The target is a MarR family DNA-binding transcriptional regulator from Halopseudomonas.

Target sequence: MVQTIRDANLPLPGTHVRILKAVCYVQACTARRIAQRMRRDKAQITRVLNDLLEAGLISKACNPADKRSHLLHPTPAGEAMMQRIQELEQQTLTRMTCDLTQAEVEHFIRIAWHMTQNLEGDLPPDS

Starting minibinder sequence: SKYLLFFLGLIFLLAAKLTKDKHKKKRFARIAKEFFDEAEEEEDDDDDDEFFDFLMDFFGFETDVILENQ

Folding the sequences together gives this model.
Amino acid sequence: MVQTIRDANLPLPGTHVRILKAVCYVQACTARRIAQRMRRDKAQITRVLNDLLEAGLISKACNPADKRSHLLHPTPAGEAMMQRIQELEQQTLTRMTCDLTQAEVEHFIRIAWHMTQNLEGDLPPDS
Amino acid sequence: SKYLLFFLGLIFLLAAKLTKDKHKKKRFARIAKEFFDEAEEEEDDDDDDEFFDFLMDFFGFETDVILENQ
């Protein structure tokens, strides 16, 4: 996956991709909310946001709830870039599983579920 | 090691993307996020491991995407 992503010659560094994803999926997205979710220096996050603004991938809007901040939204170009990234992720998933049977995939999921329950313990069913 | 923790995060992220069970998907994503967060905590180098920073930046938010999409 990582090498395929680099070979696909993505036009954005990984930090820019991550922040563009945040702008696309976080409701009422602001620079503060991005900084709260990432372990990155606020100055670095601001620089990445400015890069995305200058590239035309995101836009700012007034925040009616807080005049000191701006809401961040993807532009049509930013949405198209996210679509390309999602297509790359799907291609990688397909390549990883291409020679696996459905039963083998289901077995992998059962193993992962077993490990999940071991790490979280047997919780009483809320059901 | 930070790379082992990251790999474990990737395993659970993969399981989350493959399963059709929405309950399991969210639990896999939660586990993946915990491993990614622990891997990031073990990263002390600011500029010496750009490859790890790239990996964390690219994959690390995907768990948040899964958990926020109901």

All structures and binding outcomes here are predictions from modelled target–binder complexes, not measurements.

## Candidate 1

What does F51K+V65K+N69D, in the binder's third helix, do to the starting design?

Prediction: The combination is expected to weaken binding. Originally, binder F51 rests against target V2 and binder V65 against target Y25, which binder N69 only grazes. The mutant cannot be placed reliably on the target, so the loss of nonpolar contact is only a possible cause. The starting design remains the current lead.

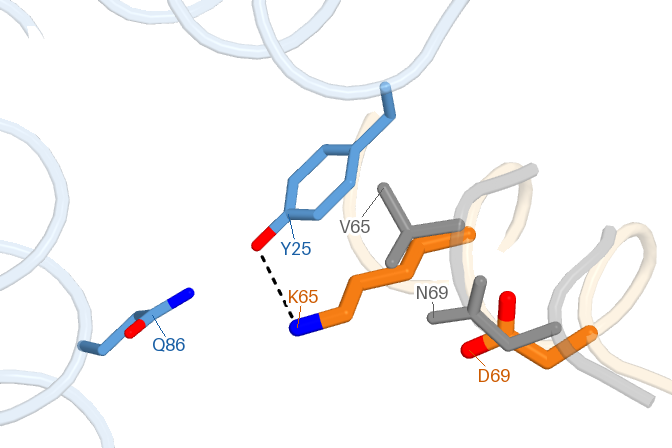
V65K+N69D near target Y25 and Q86, with old side chains in gray, new ones in orange and target residues in blue. The close-ups each come from a single predicted structure, whose polar contacts are dashed; a bond that most other predictions lack is treated as absent in the text.

## Candidate 2

How does H23Y, in the binder's second helix, compare with the current lead?

Prediction: H23Y is predicted to be neutral. Tyrosine lies against target W113, which histidine hardly reaches. Elsewhere, binder F58 gains a backbone hydrogen bond to target K21, while contacts with target G14, V17 and R39 are lost. These changes may cancel, and the mutation is not kept.

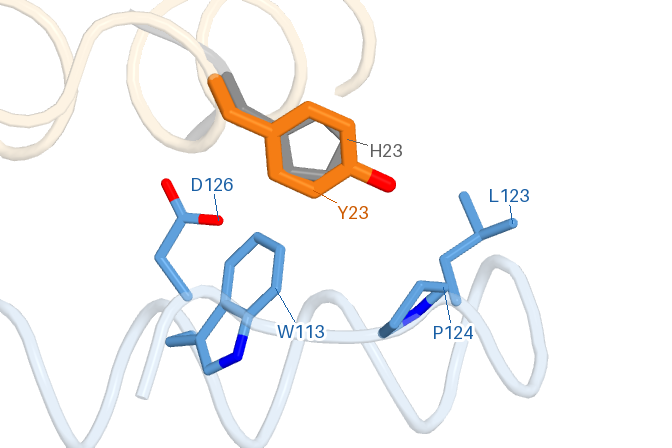
H23Y with target W113, L123, P124 and D126.

## Candidate 3

What follows from F54D+D64E in the binder's third helix?

Prediction: Computed binding stays about level. Binder position 54 trades nonpolar contact with target V2 and G14 for a salt bridge to target R6. The longer binder E64 forms a salt bridge with target R37, which in turn loses contact with binder F61. The new charge pairs may only replace what is given up, and the current lead stands.

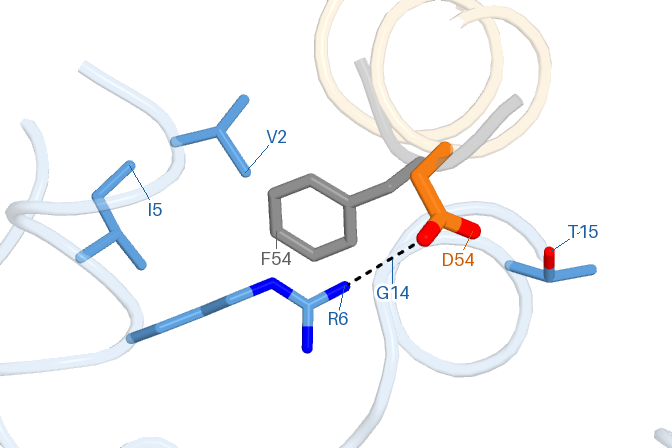
F54D with target V2, I5, R6, G14 and T15.

## Candidate 4

How does the binder fare with D53F+F54D+F61Y, all in its third helix?

Prediction: This candidate is expected to be a stronger binder and becomes the current lead. Here binder D54 sits against target P13 and G14 and hydrogen-bonds to target T15. These residues lie at the start of a helix, where a carboxylate is often well accommodated.

Binder Y61 keeps the old ring's contacts with target R18 and K21 but leaves A22, V26 and R37, and binder F53 has no consistent partner. Binder K17 also reaches target L93, and binder D64 forms a salt bridge with target R18. No single mutation can take the credit.

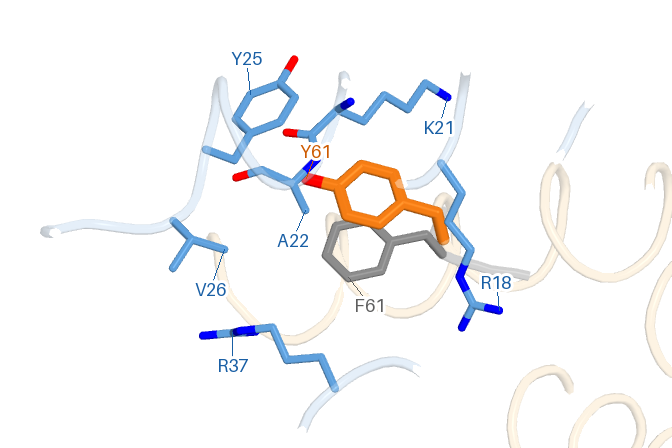
F61Y with target R18, K21, A22, Y25, V26 and R37.

## Candidate 5

What happens when L55N makes a third-helix position of the binder polar?

Prediction: Little change in binding is expected. Leucine touches target V2, whereas asparagine only brushes target R6, and binder D54 loses its contact with target G14. The contact near the target's N-terminus therefore seems to matter little. The current lead keeps L55.

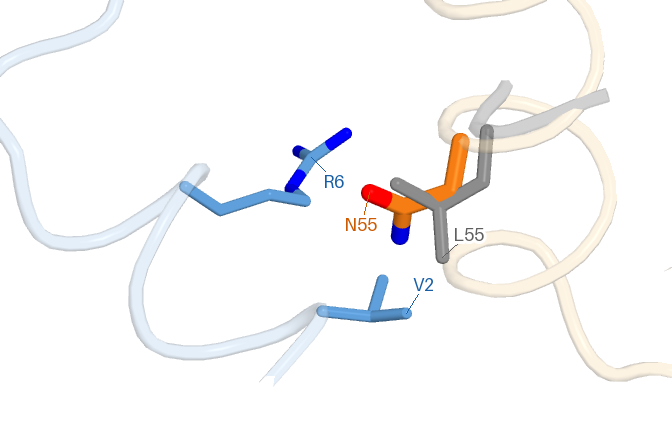
L55N with target V2 and R6.

## Candidate 6

What is the effect of K24Q+R27H+F58Y, spanning the binder's second and third helices?

Prediction: The set is predicted to be neutral and is not carried forward. Binder positions 24 and 27 both stay against target W113, while the salt bridge from binder R27 to target E120 becomes a hydrogen bond from histidine. Binder Y58 retains target V17 and E89, loses I85 and adds a hydrogen bond to E89. Most contacts survive in some form, which may explain the even result.

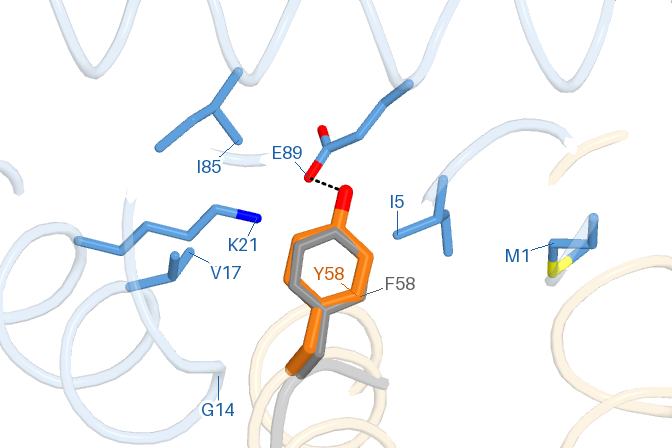
F58Y with nearby target residues, including V17, I85 and E89.

## Candidate 7

How does F12H+R27Q+F28Y, in the binder's first two helices, affect the complex?

Prediction: It is predicted to destabilize the complex severely. In the current lead, binder F12 touches target A112 and M115, binder F28 covers target I109, A112, W113 and T116, and binder R27 pairs with target E120. No dependable arrangement emerges for the mutant. Polar groups may be poorly tolerated on this largely hydrophobic surface, though removing the arginine's charge could also contribute. The mutations are dropped.

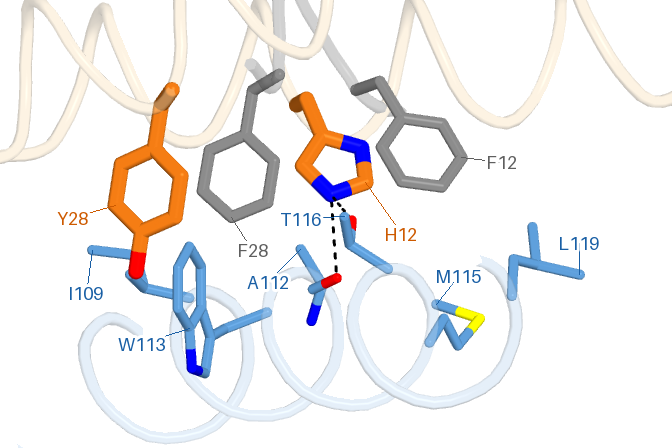
F12H+F28Y with target I109, A112, W113, M115, T116 and L119.

## Candidate 8

What does D54S do in the binder's third helix?

Prediction: Computed binding goes down. Aspartate fits against target P13 and G14 and hydrogen-bonds to T15, but serine keeps only a faint contact with G14. Binder K17 also loses target L93. Serine probably lacks the reach and charge to engage the start of this target helix, and D54 stays in the current lead.

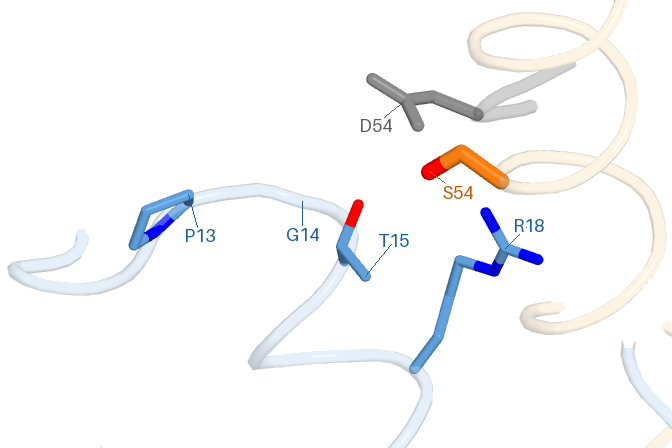
D54S with target P13, G14, T15 and R18.

## Candidate 9

How does Y61K+E68D, toward the binder's C-terminus, compare with the current lead?

Prediction: This candidate is expected to be a much weaker binder and is set aside. Before the change, binder Y61 lies along target R18 and K21, and binder E68 forms a salt bridge with target R37. The mutant's position is too uncertain to assign contacts. A lysine beside two positive target residues is plausibly repelled, but the two mutations are not separated here.

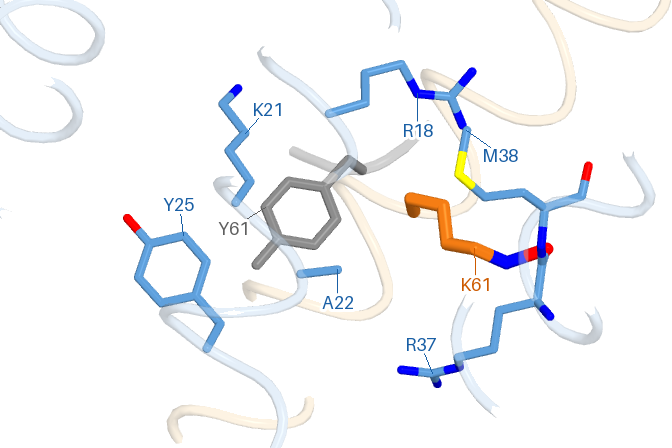
Y61K with target R18, K21, A22, Y25, R37 and M38.

## Candidate 10

What happens when E40Q removes a charge from the binder's second helix?

Prediction: Computed binding rises sharply, and E40Q joins the current lead. A salt bridge to target R40 becomes a hydrogen bond. Elsewhere, binder F12 gains target L119 and binder L55 loses target V2. A neutral amide costs less to shield from water than a carboxylate, which may help, but the contacts alone do not explain so large a gain.

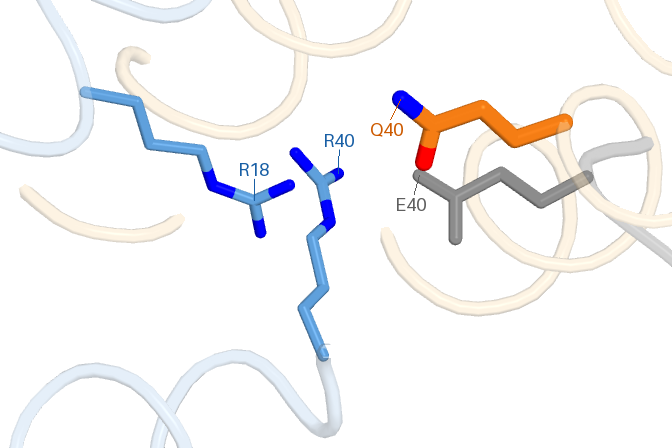
E40Q with target R18 and R40.

## Candidate 11

What does the binder mutation F58Y do on its own?

Prediction: F58Y is predicted to be strongly deleterious and is not kept. The ring stays with target V17 and E89, exchanges L10 for I5 and gains a hydrogen bond to E89. Meanwhile, binder F12, F53 and Y61 lose their respective contacts with target L119, R40 and I85. Accommodating the hydroxyl in this background may shift the binder enough to outweigh the new bond.

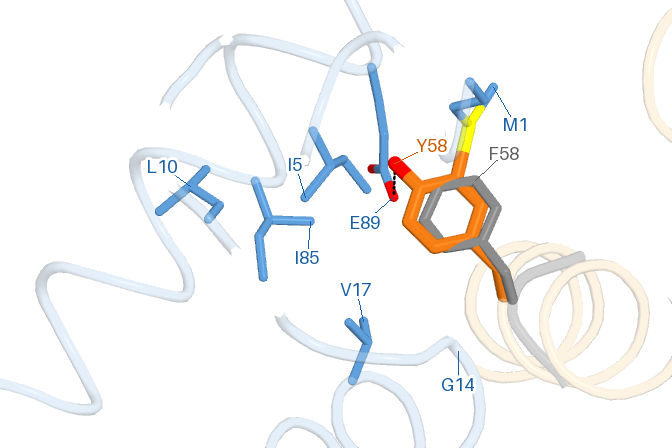
F58Y with nearby target residues, including I5, L10, V17 and E89.

## Candidate 12

What is the outcome of F58Y+E62Q+V65T in the binder's third helix?

Prediction: Together they are predicted to stabilize the complex, and all three enter the current lead. Binder Y58 now touches only target L10, with no hydrogen bond to target E89. Binder Q62 stays against that glutamate without the like-charge pairing of E62, and binder T65 preserves valine's contact with target K21.

Relief of repulsion is a reasonable explanation, although E62Q is not tested alone. The contrast with candidate 11 suggests that the effect of tyrosine at binder position 58 depends on its neighbours.

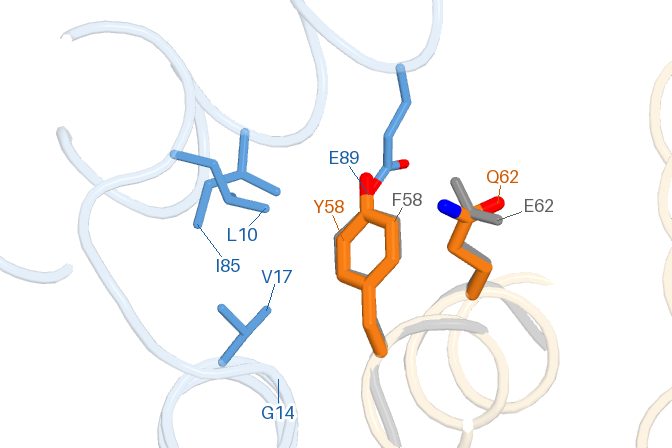
F58Y+E62Q with target L10, G14, V17, I85 and E89.

## Candidate 13

How does K24Q alone, in the binder's second helix, affect binding?

Prediction: K24Q is predicted to be neutral. Glutamine leans on target W113 just as lysine does, suggesting that this contact does not need a positive charge. The current lead is unchanged.

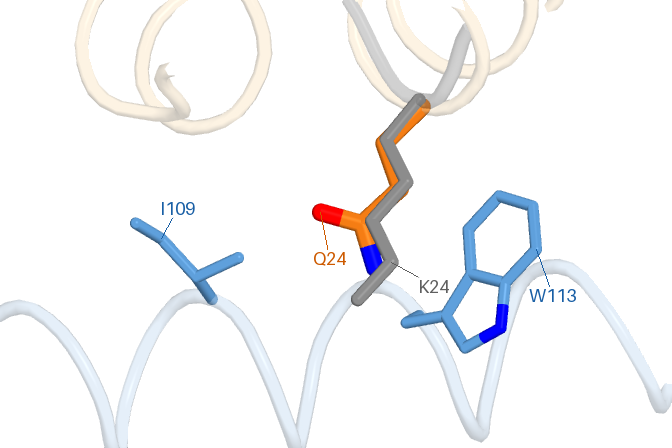
K24Q with target I109 and W113.

## Candidate 14

What happens when Y58Q replaces a binder ring with an amide?

Prediction: Computed binding falls steeply, so Y58 is retained. Glutamine still reaches target L10, while binder F12 loses target L119 elsewhere. A bulky ring may hold the binder in position better than a flexible polar chain, though the small change in contacts does not account for the size of the drop.

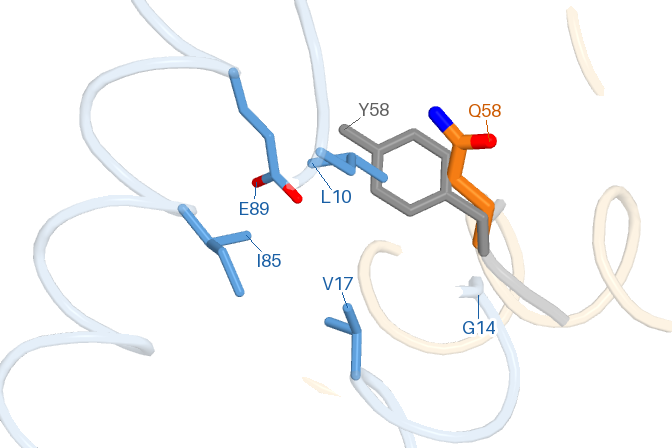
Y58Q with target L10, G14, V17, I85 and E89.

## Candidate 15

How does the binder fare with G60L+E68D in its third helix?

Prediction: The pair is predicted to be beneficial and is carried into the current lead. Binder L60 rests against target R18, which glycine scarcely contacts. Binder D68 keeps glutamate's salt bridges to target K21 and R37 and its contact with target Y25. Leucine adds surface and generally favors a helix more than glycine does, but either mutation could contribute to the gain.

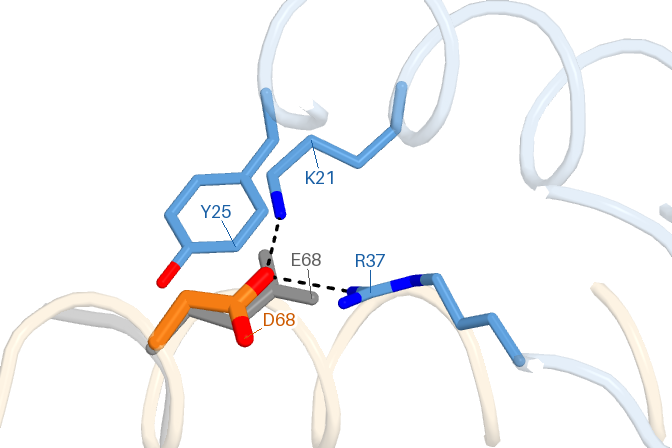
E68D with target K21, Y25 and R37.

## Candidate 16

What does K24Q do now that the binder carries L60 and D68?

Prediction: Computed binding is again essentially unchanged. Either side chain contacts target W113, and the loss of contact between binder L18 and target L93 has no evident cost. The current lead keeps K24.

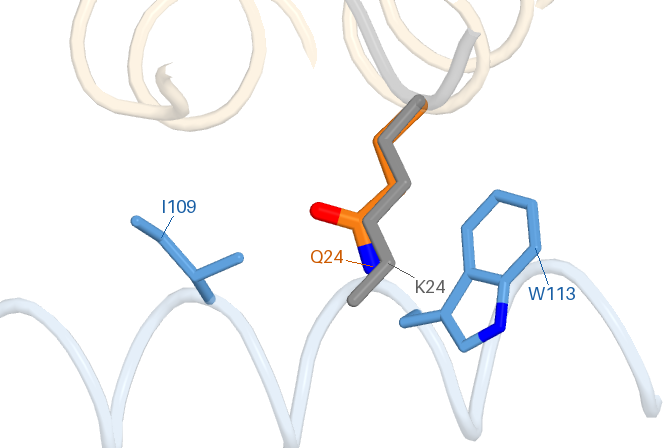
K24Q beside target I109 and W113.

## Candidate 17

What results from L5F+L13S+K24Q, across the binder's first two helices?

Prediction: This candidate is expected to be a weaker binder and is not adopted. Binder positions 5 and 13 have no lasting target contact before or after, binder Q24 stays on target W113, and binder D57 gains target G14. These contacts do not explain the decline. Since K24Q alone is neutral, the first-helix mutations are the likelier cause, perhaps through the binder's own fold.

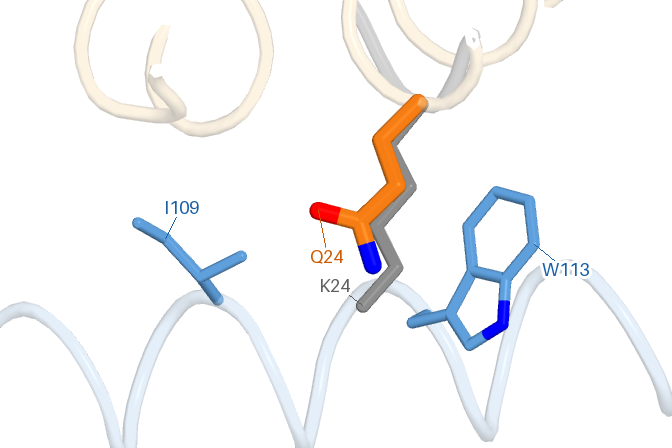
K24Q shown with target I109 and W113.

## Candidate 18

What is the effect of I31M in the binder's second helix?

Prediction: I31M is predicted to leave the complex about as stable as before. Methionine keeps isoleucine's contact with target T116 and also reaches target L119. The cost of ordering a more flexible chain may offset that addition, and the mutation is not kept.

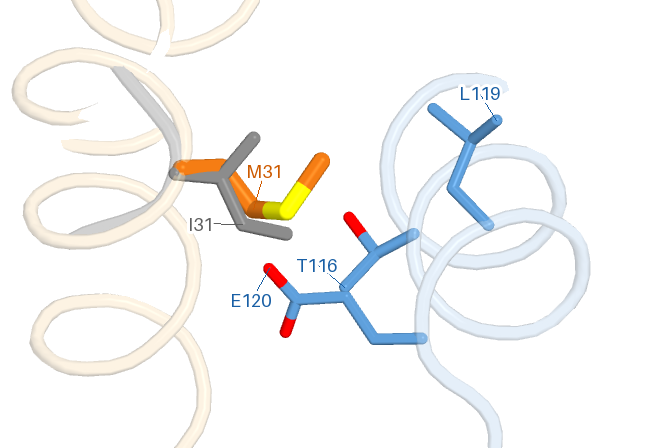
I31M with target T116, L119 and E120.

## The resulting design

The best design overall is candidate 15, which is expected to bind far more strongly than the starting design. It carries E40Q+D53F+F54D+F58Y+G60L+F61Y+E62Q+V65T+E68D.

Final sequence: SKYLLFFLGLIFLLAAKLTKDKHKKKRFARIAKEFFDEAQEEEDDDDDDEFFFDLMDYFLYQTDTILDNQ

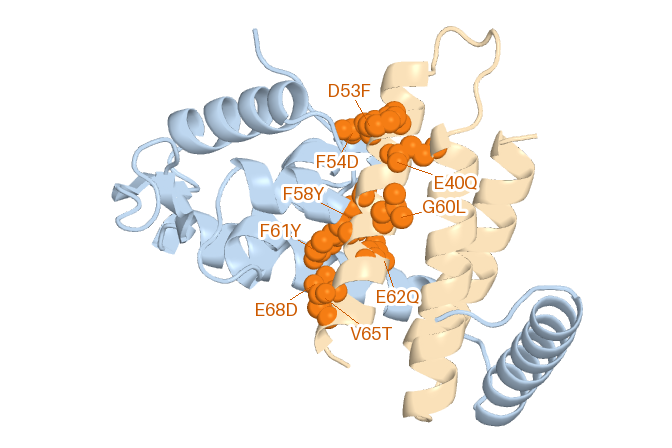
The whole final complex, with the target in pale blue, the binder in pale orange and side chains that differ from the start as orange spheres.

## What this target wants from a binder

The predictions favor a hydrophobic face on the binder's first two helices. Binder I11, F12, L14, A15, L18, F28, I31 and F35 cover a target surface that includes L93, M96, F108, I109, W113 and L119, with binder R27 pairing with target E120. Binder positions 23, 24 and 31 accept the replacements tried without clear benefit.

On the third helix, the favored design combines acidic and bulky side chains. Binder D54 hydrogen-bonds to target G14 and T15, while binder D57, D64 and D68 form salt bridges across target R18, K21, R37 and R40. Binder L60 and Y61 both lie against target R18, and an aromatic ring at binder position 58 meets target L10. Neutral glutamine is preferred to glutamate at binder position 40, even opposite target R40, and is part of a favorable combination at binder position 62, beside target E89.

The predictions argue against serine at binder position 54, glutamine at 58, and assuming that tyrosine at 58 helps without Q62 and T65. They also disfavor the combinations that make binder positions 12 and 28 more polar, put lysine at 61 or at 51 and 65, or pair L5F with L13S.